Interviewer: This site on 5-formyltetrahydrofolate cyclo-ligase from Euzebya mixes a helix bearing both greasy and basic side chains with a glycine-rich loop, aromatic rings and several acids. A binder has to cover the nonpolar parts while accommodating the charges and exposed backbone.

The target is: MDAGQQKIEQRLAAKERRAAVPGDVRARAAARIGERLDPLLGARPGPLLGYAATGDEVSVDAVLRGWLAAARPLALPRVVGPGDLQLHLVTDLDVDLVVGAYGIREPRDVLPTIDPRDVGTVLVPGVCFDRHGGRIGYGGGFYDRLLPRTGAAVRIGICLEVQLVDRVAADPHDAPVDAVVTEGDVYR

The starting minibinder, of 66 residues, is: QLIDLKDMAAINKLANDVSKKLVKGESAESIIELFRERAGLSERGEVERFIKENMDPDILEAFKKL

Computed backbone of the complex, before any changes:
Amino acid sequence: MDAGQQKIEQRLAAKERRAAVPGDVRARAAARIGERLDPLLGARPGPLLGYAATGDEVSVDAVLRGWLAAARPLALPRVVGPGDLQLHLVTDLDVDLVVGAYGIREPRDVLPTIDPRDVGTVLVPGVCFDRHGGRIGYGGGFYDRLLPRTGAAVRIGICLEVQLVDRVAADPHDAPVDAVVTEGDVYR
Amino acid sequence: QLIDLKDMAAINKLANDVSKKLVKGESAESIIELFRERAGLSERGEVERFIKENMDPDILEAFKKL
């Protein structure tokens, strides 16, 4: 099986494993992930780039709210073109986001933007990860295009344990992360 | 309605549906029909370009082998 076929199969299988996790289990995992993230986020300088979880993704909303409550700058991505994300500063997750037809939350386009090079830490969603920072996204390539632009930022993948494989079948276009945090552990 | 290129969820859903067809061993024609329905594209070259511009390279490489 070639690497491209293996990557497609890993993505589909990890999506299925994630979808099988009950909502209460996912919610408890999200709380545990937040606890593991606290010391990693600590006093790290610069804005945090988060994500607005959709569907079966682990929610990081509690982490983002805590970051905002500490008066620290938070950005979220908005799609502005094919595979192209613009980063907007947000101050209130309940007011600053627009919910589209499919339930996707994005920052309002009038909010100030930031340069990805200014980001200090990125919380990175994905479908499949390994314990060495390999990552497979949803197939649209958005984070694979964004992450190289984030300069010296620390990139932290967020997922459930069931989304891990021993080794992601990565290709040259895949952007890895620096650490992966699950409800089970912090992997570096 | 045709897919909105600014809709990340729609792009990701189409990529997932293409991936499912690839794994099931469906034909290039089946995948092109999906793009006709979702993106208004009916020619193989158009579909390849759309995948190249909007989707992960692994999907493009798998489609090109059909």

Designer: Every structure and binding outcome here is computed, and none is measured. Each candidate is made from the best design so far, the incumbent, and compared with it.

Interviewer: Binder K20, in helix 1, grazes target L12. Does K20→R bind better or worse?

Designer: Neither; predicted binding is about the same, so K20 stays. Arginine rests against L12, and binder A10 meets target Y102, but these added contacts apparently count for little.

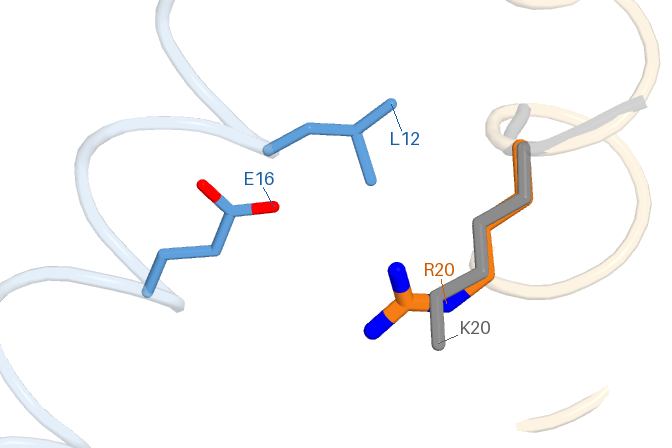
K20→R is shown near target L12 and E16, with the old side chain gray, the new one orange and target residues blue. In every panel, a dashed line is a polar contact in that particular model; the description keeps to bonds found in a majority of the models.

Interviewer: Binder I59, in helix 4, lightly touches target I8, R11 and G139. How well does I59→W bind?

Designer: Probably less well, and I59 stays. The prediction finds no dependable placement for the binder, so there are no new contacts to read. The large indole may not fit.

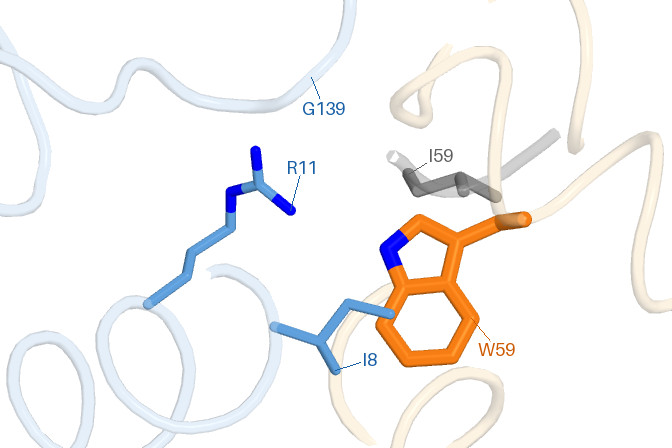
I59→W is shown with target I8, R11 and G139.

Interviewer: Binder D58, next door, lies against target G4, K7 and I8 and forms a salt bridge with R11. How should D58→E rank?

Designer: Level with the incumbent in predicted binding, so D58 remains. Glutamate keeps those contacts and adds a salt bridge to target K7, but also approaches target D171. Attraction and repulsion may cancel.

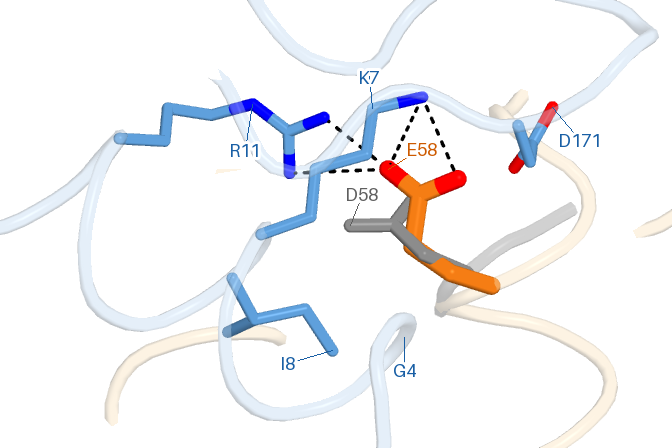
D58→E is shown with target G4, K7, I8, R11 and D171.

Interviewer: Binder A62, also in helix 4, just reaches target I8. Should A62→V be avoided?

Designer: No, it boosts predicted binding and becomes the incumbent. Valine settles against target G4 and I8, although binder D58 loses its contact with I8. The extra methyl groups probably cover nonpolar surface that alanine leaves open.

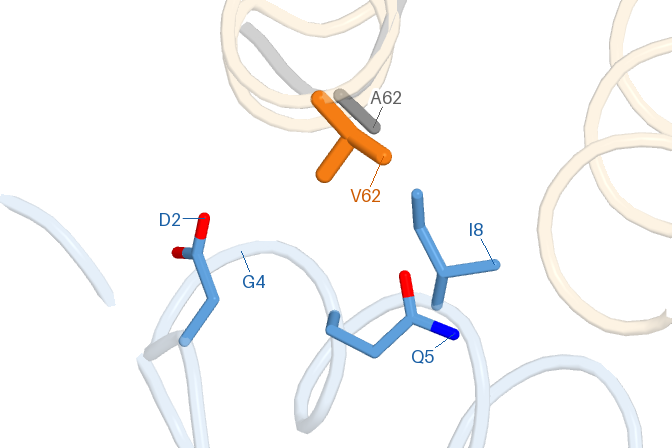
A62→V is shown with target D2, G4, Q5 and I8.

Interviewer: Binder D7, in the loop before helix 1, leans on target Y102. Is D7→S better or worse?

Designer: It is modelled as about the same, and D7 stays. Serine only brushes the ring, which suggests that this packing contributes little.

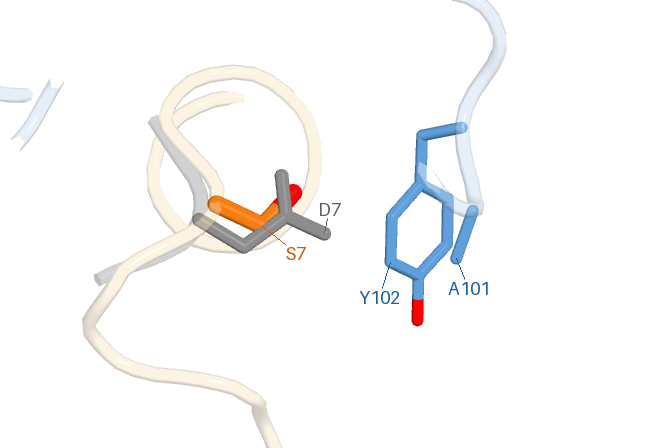
D7→S is shown with target A101 and Y102.

Interviewer: Back at binder I59, with its light contacts to target I8, R11 and G139, how does I59→H fare?

Designer: It is predicted to bind far less well, with no reliable bound arrangement, and is dropped. Histidine is smaller than tryptophan, so bulk alone is an unlikely explanation. I infer a preference for an aliphatic side chain, with a polar ring especially costly.

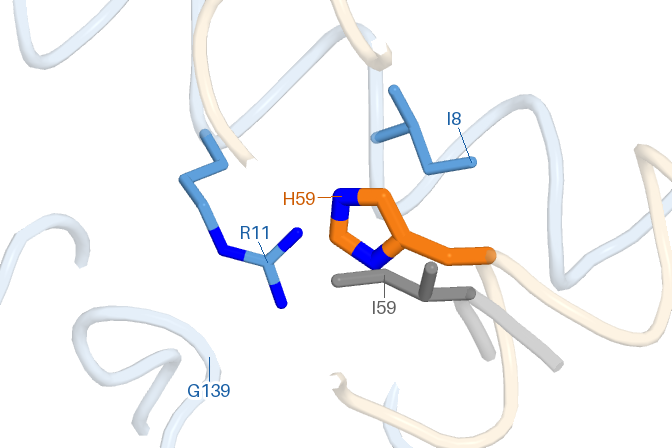
I59→H is shown with target I8, R11 and G139.

Interviewer: Binder L22, in helix 1, skims target Q5 and I8. Where does L22→D rank?

Designer: Far below the incumbent in the prediction, so leucine stays. The complex is too uncertain to read. A charge beside nonpolar I8 may be expensive to strip of water, and aspartate also tends to weaken helices.

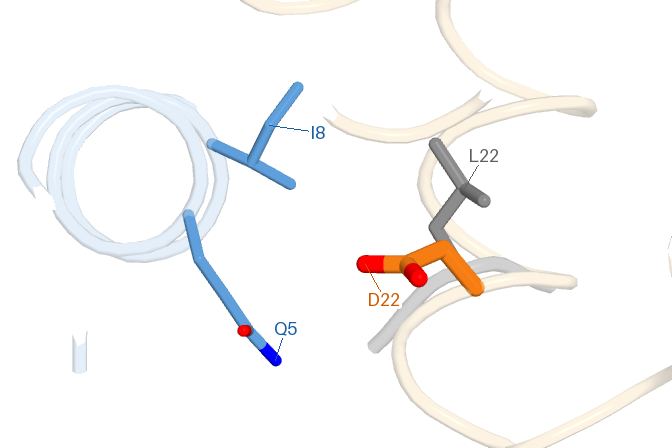
L22→D is shown with target Q5 and I8.

Interviewer: Binder L5, a loop residue, sits against target P82. Should I avoid L5→I?

Designer: Not necessarily; it is computed to be neutral, though it isn't adopted. Isoleucine still covers P82, so either shape seems to serve. Elsewhere, binder K6 meets target Y102, and binder E61 nears the like charge of target D171.

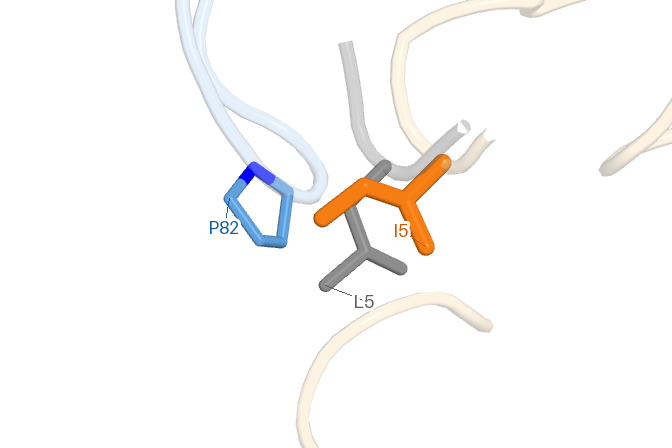
L5→I is shown with target P82.

Interviewer: Does L22→A, at the binder position skimming target Q5 and I8, bind better or worse?

Designer: Worse; predicted binding drops, no trustworthy pose emerges, and leucine stays. Alanine is uncharged and suits helices, so this points to a need for nonpolar bulk, perhaps partly to support the binder's own fold.

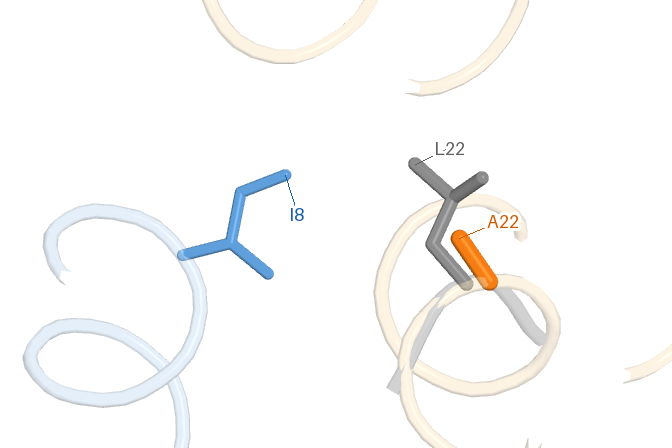
L22→A is shown with target I8.

Interviewer: Binder loop residue K6 makes glancing contact with target V79, V80 and E106. How is binding after K6→I?

Designer: It is expected to be weaker, so lysine stays. Isoleucine finds no consistent partner, and binder D58 loses its contact with target G4. Lysine may offer a loose attraction to E106, but the contacts don't settle the cause.

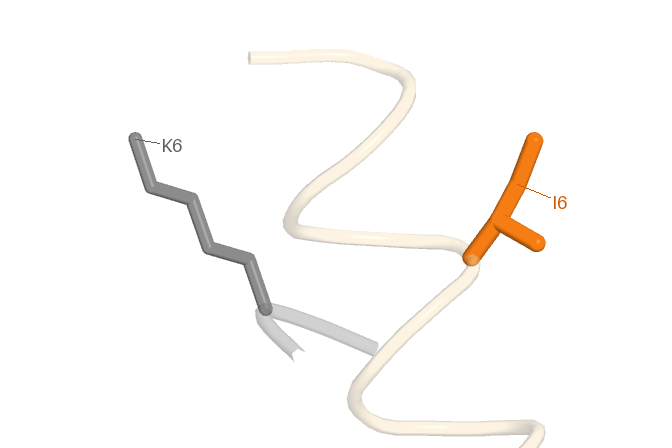
K6→I is shown with the old binder laid onto the new pose.

Interviewer: Binder D56, in the loop before helix 4, forms salt bridges with target K7 and R11. It lies against target G139, sharing a backbone hydrogen bond, and near target D144, D171 and D174. How does D56→S rank?

Designer: Above the incumbent in predicted binding, so it is carried forward. Serine gives up the salt bridges but keeps the G139 contacts, and binder D58 now pairs with target K7. Removing a negative charge from among the target's acids probably outweighs the loss.

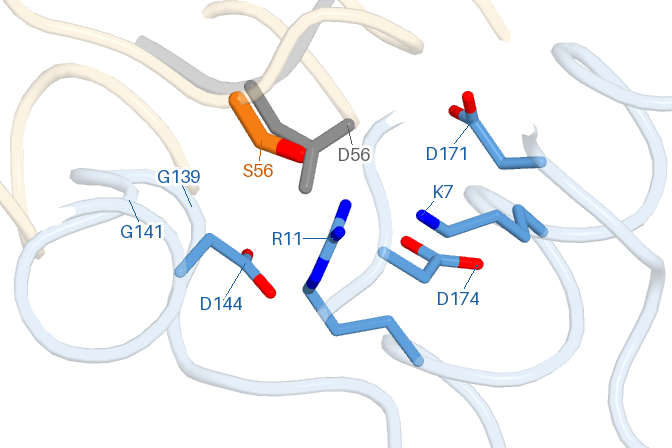
D56→S is shown with target K7, R11, G139, G141, D144, D171 and D174.

Interviewer: Binder A9, in helix 1, now rests on target Y102 and I104. Should A9→G be avoided?

Designer: No, it boosts predicted binding greatly and gives the new incumbent. Glycine hardly touches either residue, while binder M8 gains contact with target L85. Glycine usually costs helix stability, but losing the methyl may let this helix seat better.

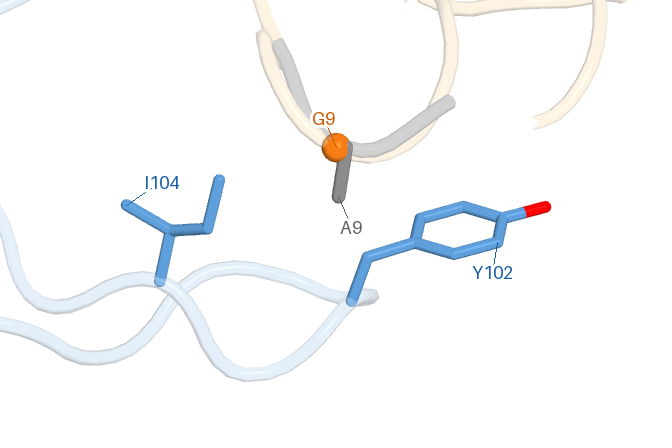
A9→G is shown with target Y102 and I104.

Interviewer: In helix 1, binder A10 lies against target Y102, and binder L22 still skims target Q5 and I8. Is A10→N/L22→Q better or worse?

Designer: Far worse in the prediction, and neither change is kept. Asparagine still meets Y102 and glutamine lies against I8, so the contacts don't explain it. A polar residue at 22 fits the earlier losses there, but either change could be responsible.

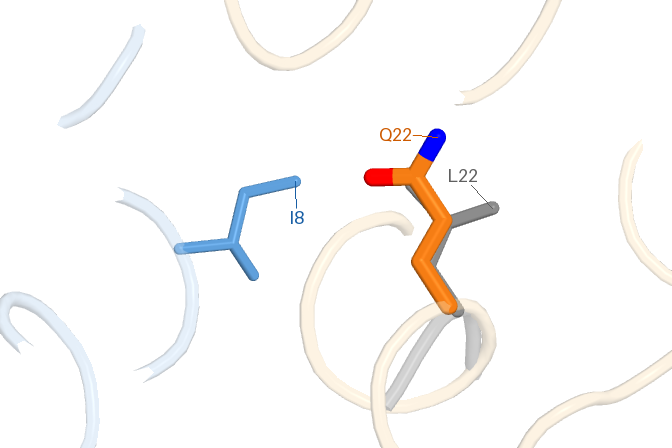
L22→Q is shown with target I8.

Interviewer: Binder P57 starts helix 4 against target H173, and binder L22 is as before. How well does L22→I/P57→N bind?

Designer: Probably better, by the prediction, and both changes are carried forward. Isoleucine sits against target I8. Asparagine keeps the H173 packing and hydrogen-bonds to target D171 and H173, while binder S56 gains a hydrogen bond to target R11. Either the nonpolar fit or the polar bonds could help; their effects aren't separated.

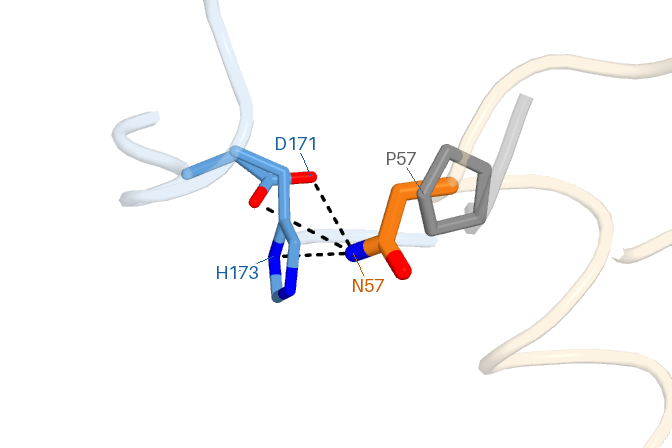
P57→N is shown with target D171 and H173.

Interviewer: Binder M8, in helix 1, nestles among target V79, L85, I104 and F142. Where does M8→I rank?

Designer: Below the incumbent in modelled binding, so methionine stays. Isoleucine loses L85 while retaining the others. Its shorter, branched chain probably cannot reach as far into the pocket.

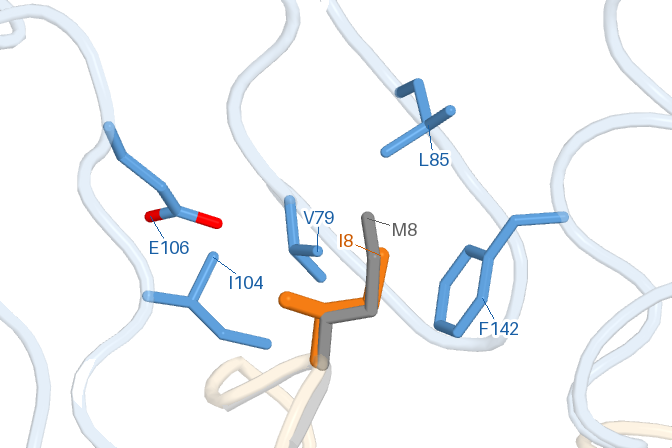
M8→I is shown with target V79, L85, I104, E106 and F142.

Interviewer: Binder D7 now hydrogen-bonds to the backbone of target A101, and binder V62 covers target G4, Q5 and I8. Should D7→H/V62→I be avoided?

Designer: Yes, predicted binding drops sharply. Histidine loses the hydrogen bond and only brushes target G100, A101 and Y102, while isoleucine merely grazes target D2, G4, Q5 and I8. Binder N57 loses its bond to target D171, and binder I59 its packing against target I8. Extra bulk at 62 may displace helix 4, but neither change can be blamed alone.

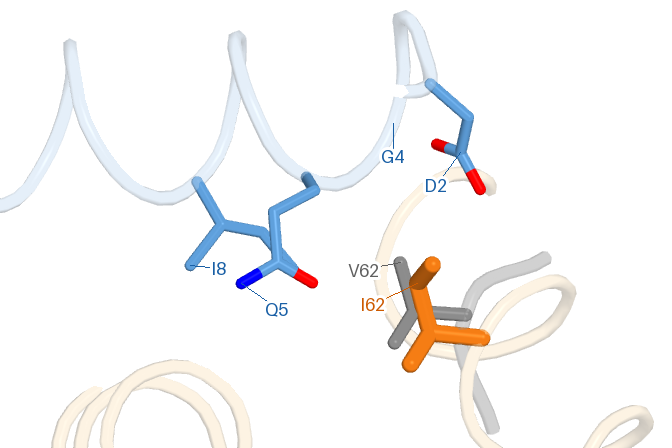
V62→I is shown with target D2, G4, Q5 and I8.

Interviewer: Which design comes out best overall?

Designer: The one carrying A9→G/L22→I/D56→S/P57→N/A62→V. It is predicted to bind far better than the start, with a confidently modelled interface.

Its sequence is: QLIDLKDMGAINKLANDVSKKIVKGESAESIIELFRERAGLSERGEVERFIKENMSNDILEVFKKL

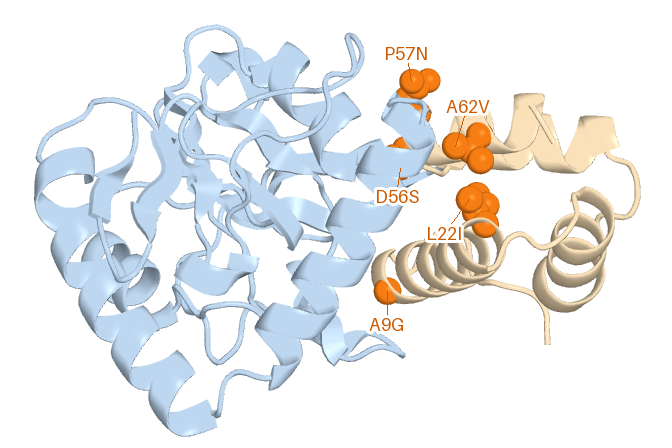
The whole final complex is shown with the target pale blue, the binder pale orange and side chains that differ from the start as orange spheres.

Interviewer: What does this target want from a binder?

Designer: Along binder helix 1, the predictions favor a long, flexible nonpolar side chain at 8, reaching target V79, L85, I104 and F142, with glycine beside it at 9. Binder N12 and S56 hydrogen-bond to the backbone of the target's glycine-rich loop. Around target I8, they favor medium-sized aliphatic residues: binder I22, I59 and V62.

Near the target's acids, they favor neutral polar side chains, with serine at 56 and possibly asparagine at 57, whose gain comes only alongside I22. An acid at 58, aspartate or glutamate, pairs with target R11.

They disfavor the rings tried at binder position 59, small or charged residues at 22, isoleucine at 6 or 8, and the pairs A10→N/L22→Q and D7→H/V62→I. Even lightly touching positions such as 22 and 59 call for care, and a salt bridge may not pay when it brings an acid close to the target's own.